# Designing a minibinder against TraD

How do you satisfy the backbone hydrogen bonds of an exposed strand while keeping water off the greasy helices beside it? That is the problem at this site on the conjugal transfer protein TraD from Candidatus Binataceae. The strand runs from His98 to Leu102, and the helices present leucines, valines and tryptophans.

Target sequence: MSNNANAIQNGNGNGHHSHEQGLRVHHLANLGGLIAIAGLDLEPPDFLLGALLSVAEEARKLRAEQRAQVASIGRKKLDERATGKRAWKSWQRARDLHALTLSTNQVRDIIEALGGHAPESPAHLVLALSQALTEAADEAN

Starting binder: MIVFEMSKRKKEKVIELIKEVLKGDKSHKKALAELLLEAPSAFFSEDGGEPLIFDSFEEFVEYILRRR

The predicted pose of the binder on its target:
């Protein structure tokens, strides 16, 4: 009777019994993240495994200097992603009183009020906003 | 969605400038533009990807131009 109640109340992520399993799952998820960063997460599993086996064979032959060169490529990519994650957390905190948040529609309205043309694609709104702002900043008076 | 970081005083000024520009007041366009171009900014895709964040909006624009 009491074991069932404890299992229901504690949840899976915080229980001592699942601690080692949770660490293993987290580790494996991080490795899968590396595969996704490399752009291979949609490959068929048999192809992915074969490619990894080939890479592992070549990696075992590398000298320390060559391994450092390979690691620097990975470090650069990871640093780029870490910058994005810090910015995401900073953005979440900036939802306080010190952030000005503009929705997609508000950005469109501002672009057109500045004399620009607001594109429909959200991906192009940043460039259109920049163009409208740059022109407005360059205006006499 | 775009987020600009700024002091509370600057945010209040920018909001007022936005209101005036949206009403068609051309005399405030330059002041608004200068404040937004220098502000740290973040762009969030509606696709749910990680945000792009830069120390200024001009840096963000340079990033976008290099990718296109």
């Amino acid at each position: 009777m009491s074991n069932n109640a404890n299992a229901i109340q504690n949840g899976n992520g915080n229980g001592h019994h699942s601690h080692e399993q949770g660490l293993r799952v987290h580790h494996l998820a991080n490795l899968g993240g590396l595969i996704a960063i490399a752009g291979l997460d949609l490959e068929p599993p048999d192809f992915l495994l074969g490619a990894l086996l080939s890479v592992a064979e070549e990696a075992r032959k590398l000298r320390a200097e060559q391994r450092a060169q390979v690691a620097s490529i990975g470090r650069k990519k990871l640093d780029e992603r870490a910058t994005g994650k810090r910015a995401w957390k900073s953005w979440q905190r900036a939802r306080d009183l010190h952030a000005l948040t503009l929705s997609t529609n508000q950005v469109r309205d501002i672009i057109e009020a500045l004399g620009g043309h607001a594109p429909e694609s959200p991906a192009h709104l940043v460039l259109a906003l920049s163009q409208a702002l740059t022109e407005a900043a360059d205006e006499a008076n | 969605m775009i987020v600009f970081e700024m002091s509370k005083r600057k945010k209040e000024k920018v909001i007022e400038l936005i209101k005036e520009v949206l009403k068609g007041d051309k005399s405030h366009k330059k002041a608004l533009a200068e404040l937004l171009l220098e502000a740290p900014s973040a762009f969030f895709s509606e696709d749910g990807g990680e945000p792009l964040i830069f120390d200024s909006f001009e840096e963000f624009v340079e990033y976008i131009l290099r990718r296109r």

All structures here are computed models, and all outcomes are predictions drawn from them. Each variant is compared with the parent sequence, meaning the best design up to that point. Changes are always in the 68-residue binder. Residues numbered above 68 belong to the target, and I flag any lower-numbered target residues.

## The paired strand and its flanks

K29H and E34R change a lysine resting on Leu114 and a glutamate grazing Ala137. In this variant, the interaction is predicted to be preserved. His29 keeps Leu114 and hydrogen-bonds to the Ala113 backbone, while Arg34 finds no lasting partner. The extra bond brings no evident net gain, so the parent stays.

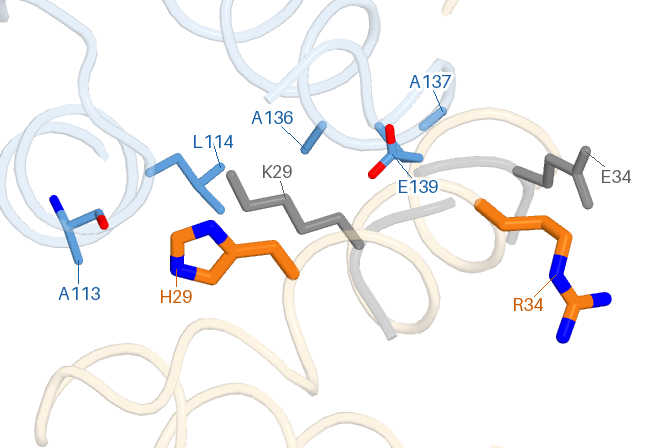
K29H and E34R near target Ala113, Leu114 and Ala137, with old side chains gray, new ones orange and target residues blue. Dashes in these pictures mark polar contacts in a single prediction; the discussion ignores those that don't recur across predictions.

M1L and I18T replace residues lying against Thr101 and Ile110, respectively. With both engineered in, the target is expected to find the binder a far looser partner. Those contacts survive, but Ile15 loses Leu100, Leu22 loses Ile110, and Lys30 loses its bond to the Glu139 backbone. A small polar threonine may undermine the first helix's nonpolar face, though neither change is tested alone.

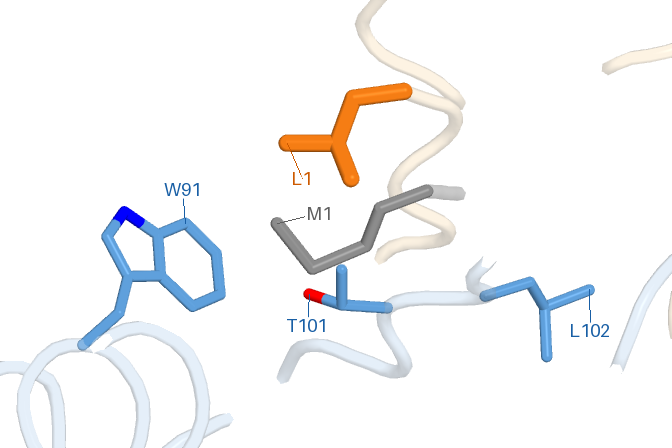
M1L beside target Trp91, Thr101 and Leu102.

F44Y and I53A alter the side chains covering Trp88 and Trp91. Introducing them should leave predicted binding intact. Tyr44 only brushes Trp88 and Ala53 is out of reach, suggesting that these original contacts contribute little. The parent is retained.

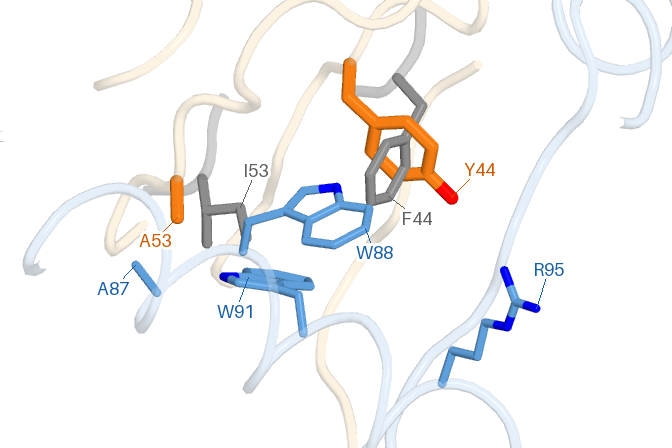
F44Y and I53A near target Trp88 and Trp91.

K11V comes with F43V. Lys11 lies along Ala99 and Leu100 and hydrogen-bonds to the Ala99 backbone, while Phe43 touches Val126. The modelled interaction is weakened. Val11 keeps only Leu100, and Val43 leaves the interface. Valine has neither lysine's reach nor its amino group, which plausibly explains part of the loss.

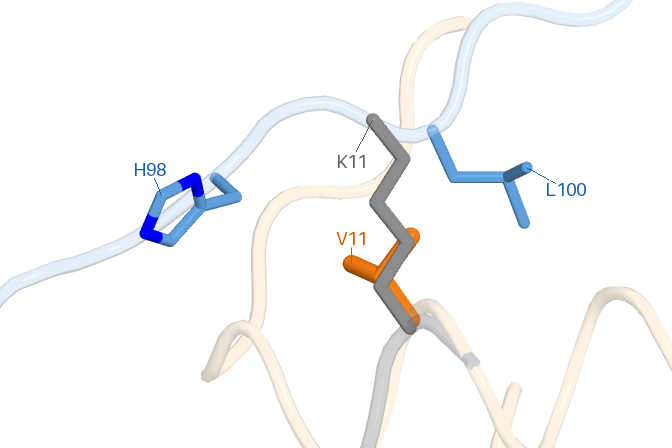
K11V with target His98 and Leu100, the old binder overlaid on the new pose.

M6S and A42L change a methionine that pairs with the His98 backbone and covers Leu100, plus an alanine skimming Trp91. The target is predicted to find this a much looser partner. No reliable binding arrangement emerges, so I can only guess: serine may leave Leu100 exposed, or leucine may crowd the second strand.

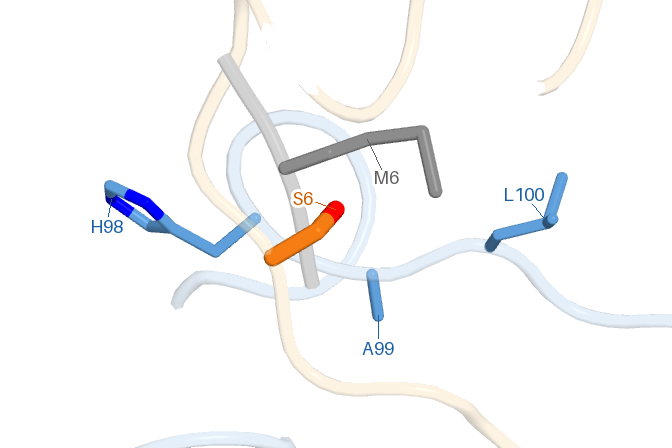
M6S beside target His98, Ala99 and Leu100.

## The helical face around Leu133

A33M, F44Y and I53Y replace an alanine tucked against Leu133, Ala136 and Ala137, along with the residues on Trp88 and Trp91. Introducing them lowers predicted binding sharply, and the modelled complex becomes uncertain. F44Y was tolerated earlier, so suspicion falls on the other two, particularly methionine in a space that may suit only a small residue.

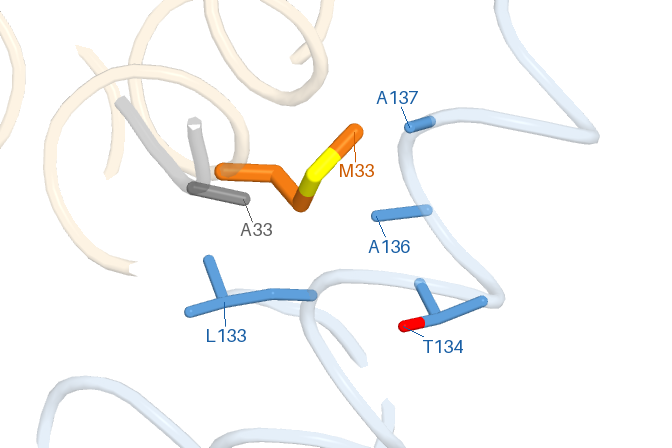
A33M among target Leu133, Ala136 and Ala137.

V3A, K11V and L37F affect Val3's contacts with Ala99 and Thr101, Lys11's with Ala99 and Leu100, and Leu37's with Leu133. In this variant, the computed interaction is greatly weakened. Ala3 now meets Trp88 and Trp91, Phe37 adds Ser130, and Val11 again lacks the hydrogen bond. Ala33 loses Ala136 and Ala137, hinting that the phenyl ring levers the helices apart.

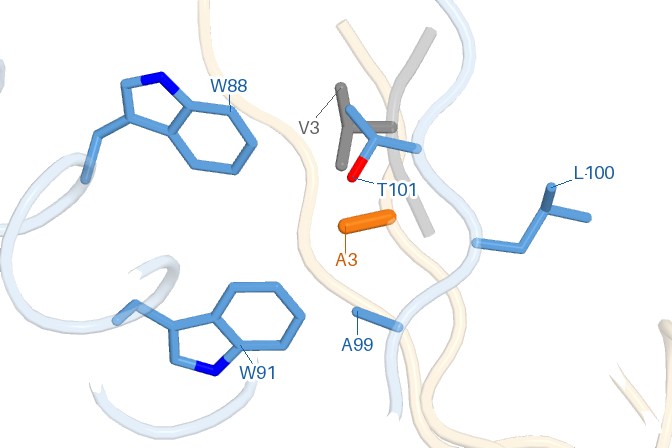
V3A with target Trp88, Trp91, Ala99 and Thr101.

F4L, K29R and F43W change residues touching Leu102, Leu114 and Val126, respectively. The target should find this a looser partner, by prediction. Leu4 keeps the backbone bond to Leu100 but loses Leu102, and Val14 slips off Leu100. Arg29 bonds to the Ala113 backbone, while Trp43 merely grazes Trp91. Thinner packing along the strand is a likely cost.

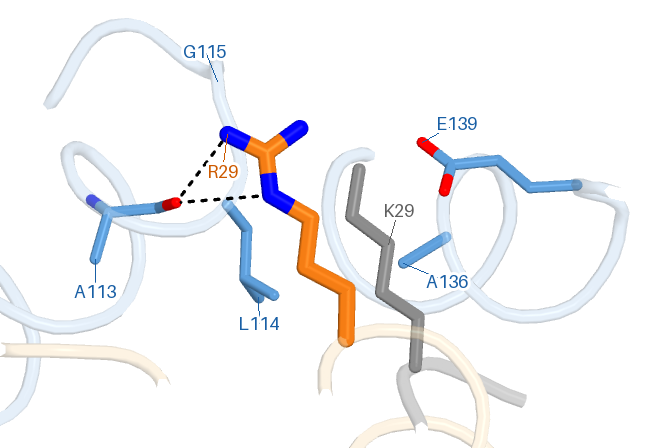
K29R near target Ala113, Leu114 and Glu139.

M1Q and L22M replace the residue on Thr101 and a leucine spanning Asp109 and Ile110. Introducing them is expected to lower binding. Gln1 still meets Thr101, but Met22 keeps only Asp109. Branched leucine may cover Ile110 better than a flexible methionine does.

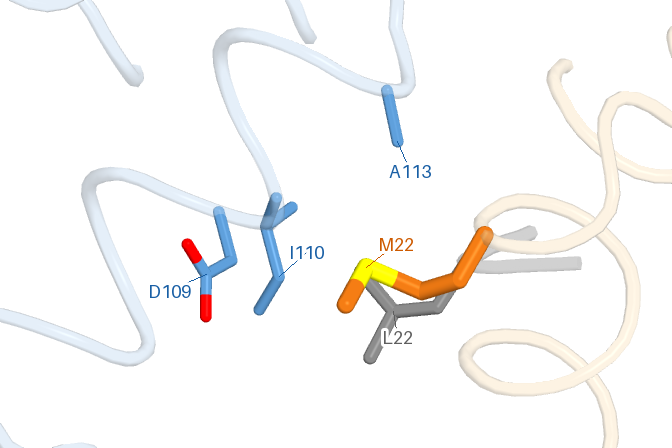
L22M beside target Asp109, Ile110 and Ala113.

K29W, L36D and F44I alter contacts with Leu114, Leu133 and Trp88. The predicted interaction is severely weakened, with no trustworthy placement of the binder. Aspartate is my main suspect, since burying a charge against Leu133 would be expensive, but the changes cannot be separated.

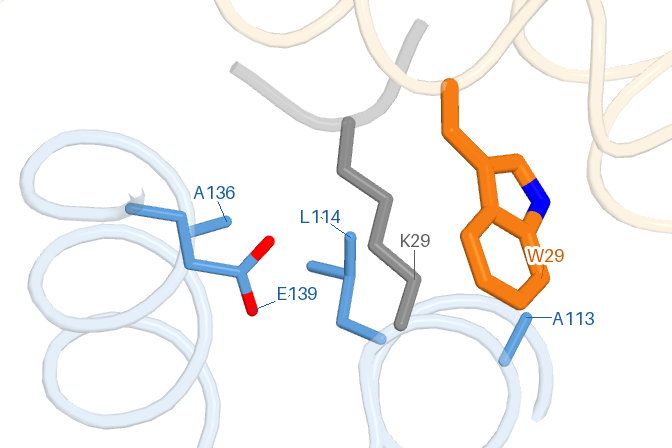
K29W near target Leu114 and Ala136, the variant overlaid on the earlier design's pose.

## Around Leu114 and Val126

K29F, F43R and F60L replace the lysine on Leu114 and two phenylalanines on Val126. With these engineered in, the target is predicted to find the binder a tighter partner, and this becomes the parent sequence. The binder repositions: Phe29 and Leu60 keep their sites' contacts, Arg43 just reaches Ala99, and Phe44 gains Pro122 and Val126. A phenyl ring should suit Leu114, though the three changes share the credit.

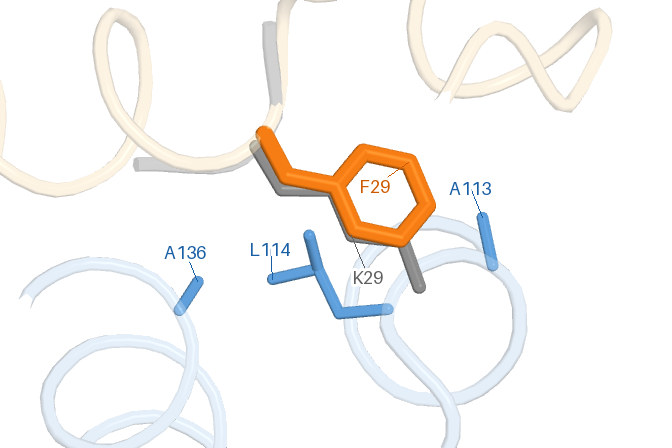
K29F with target Ala113, Leu114 and Ala136, the old binder overlaid on the new pose.

I2Y and L60V change an isoleucine that pairs with the Leu102 backbone and touches Val107 and Val126, plus the leucine on Val126. Introducing them greatly lowers predicted binding. Tyr2 keeps those contacts and even bonds to the Pro122 backbone, but the binder moves, Val60 hardly reaches Val126, and Ile64 loses Leu127. Added bulk at one position and lost reach at the other probably spoil the fit.

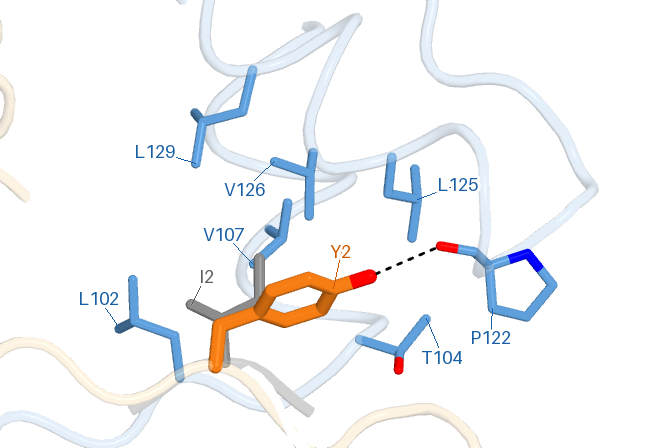
I2Y among target Leu102, Val107, Pro122 and Val126.

K8T, P51S and I53Y involve a lysine on His98, a proline now clear of the target, and an isoleucine now touching the target's His26. The modelled interaction is preserved, and the parent stands. Thr8 skims Leu97 and His98, while Ser51 and Tyr53 make no persistent contact. These positions seem permissive.

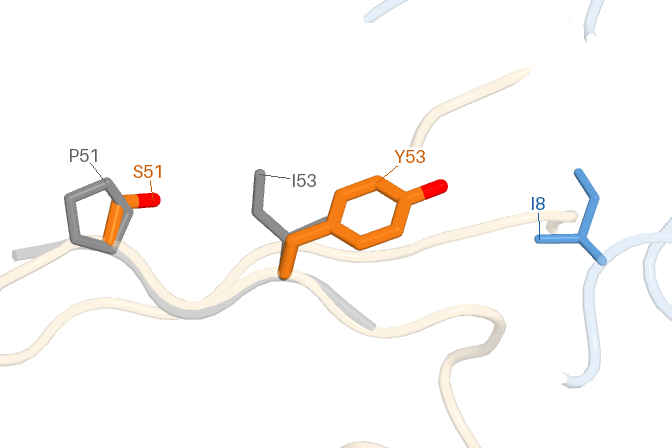
I53Y and P51S with target Ile8, the old binder overlaid on the new pose.

I53M and V61Y replace that same isoleucine and a valine against Ser130. The target is expected to find this a looser partner. Met53 touches nothing consistently, while Tyr61 takes up Leu127 and Ile64 loses it. Since position 53 has tolerated other residues, crowding by tyrosine is the likelier cause.

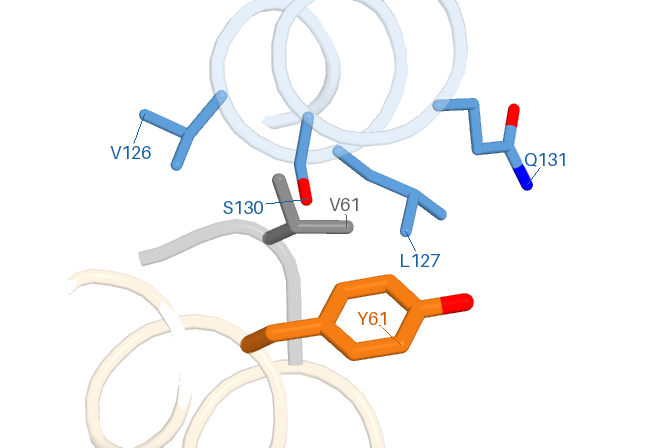
V61Y beside target Val126, Leu127 and Ser130.

F29W, R43Y and E46P change the ring on Leu114 and residues grazing Ala99 and Ala123. Introducing them lowers predicted binding. Trp29 adds Ala136, Tyr43 meets Trp91, and Pro46 makes no contact. Despite gains elsewhere, Val3, Glu5 and Lys8 lose their hold on the stretch from Leu97 to Ala99. Tryptophan may be oversized here, or proline may distort its loop.

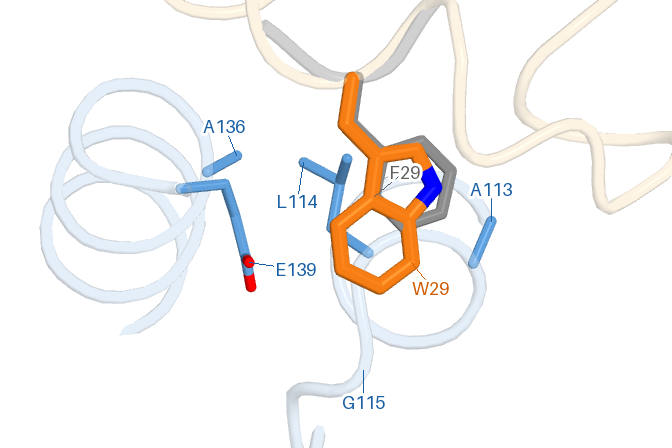
F29W near target Leu114 and Ala136, the old binder overlaid on the new pose.

## The tryptophan patch and the third helix

E5W, S7K and R43Y replace a glutamate on Leu97, a serine lightly touching Asp96 through His98, and the arginine near Ala99. In this variant, the predicted interaction is strengthened, making it the new parent. The binder resettles with Trp5 against Trp88, Trp91, Gln92, Leu97 and Ala99, hydrogen-bonding to Gln92. Lys7 stays peripheral and Tyr43 reaches Val126. The broad indole ring probably drives the gain by bridging the target's helix and strand, although it is not tested alone.

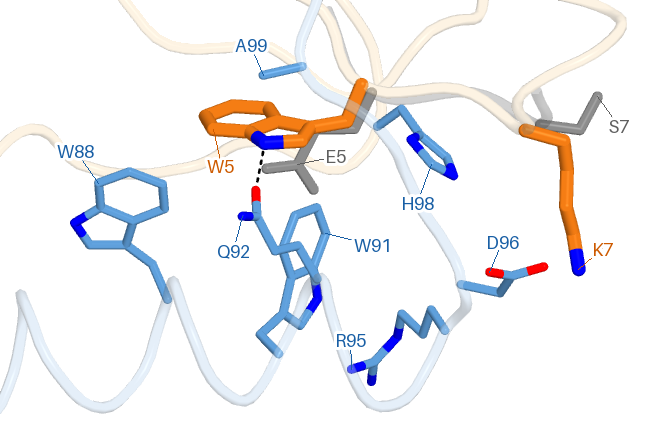
E5W and S7K near target Trp88, Trp91, Gln92 and His98, the old binder overlaid on the new pose.

F44V and V61A shrink the residues on Trp88 and Ser130. With both engineered in, the target is predicted to find the binder a tighter partner, so both are carried forward. Val44 leaves the interface, and Ala61 only skims Val126, Leu127 and Ser130. The contacts don't explain the gain, though relief of crowding would agree with the earlier V61Y variant.

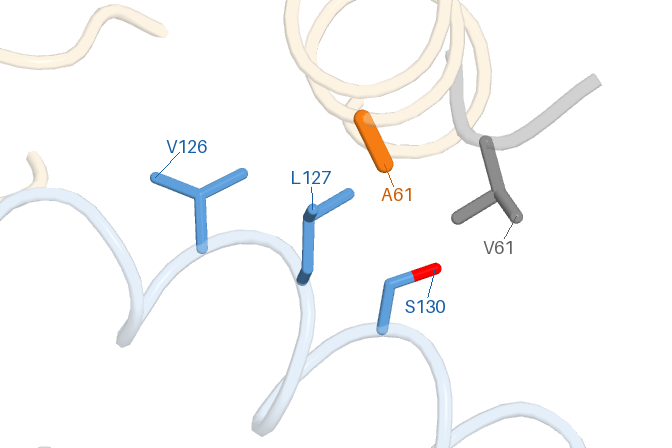
V61A beside target Val126, Leu127 and Ser130.

V3T, K8L and I64V change a valine brushing Ala99 through Thr101, the lysine on His98, and an isoleucine on Val126 and Leu127. Introducing them leaves predicted binding intact, and the parent is kept. Thr3 hydrogen-bonds to Thr101, Leu8 keeps His98, and Val64 adds the target's Leu42. Met6 loses Leu100, perhaps offsetting those gains.

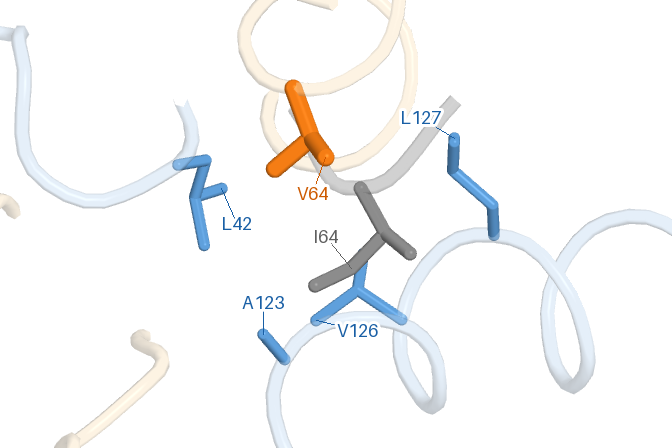
I64V with target Leu42, Val126 and Leu127.

## The whole interface

The best design carries E5W, S7K, K29F, F43Y, F44V, F60L and V61A. It is predicted to bind far better than the start, with a confidently modelled interface.

Final binder: MIVFWMKKRKKEKVIELIKEVLKGDKSHFKALAELLLEAPSAYVSEDGGEPLIFDSFEELAEYILRRR

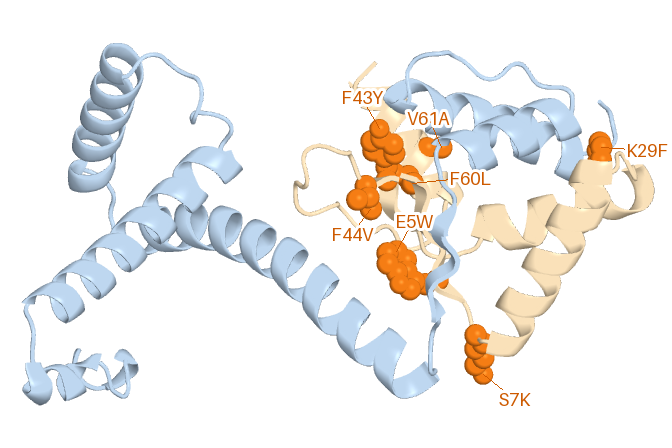
The final complex, with the target pale blue, the binder pale orange and side chains that differ from the start as orange spheres.

The predictions favor a binder strand whose Ile2, Phe4 and Met6 pair with the backbone of Leu102, Leu100 and His98 while supplying nonpolar cover. They also favor Trp5 against the Trp88 patch and Lys11 reaching the Ala99 backbone.

On the helices, the favored design has Ile18 and Leu22 on Ile110, Phe29 on Leu114, and Leu36, Leu37 and Phe57 around Leu133. Tyr43, Leu60 and Ile64 cover Val126, while positions 33 and 61 stay small. Positions 8, 44 and 53 look more forgiving.

Because every variant combines changes, the warnings are inferences. Avoid charged or small polar residues in the nonpolar face, shortened side chains at 4, 6 and 11, and extra bulk at 2, 33, 37 and 61. An added hydrogen bond is no guarantee of better predicted binding, especially when nearby packing is lost.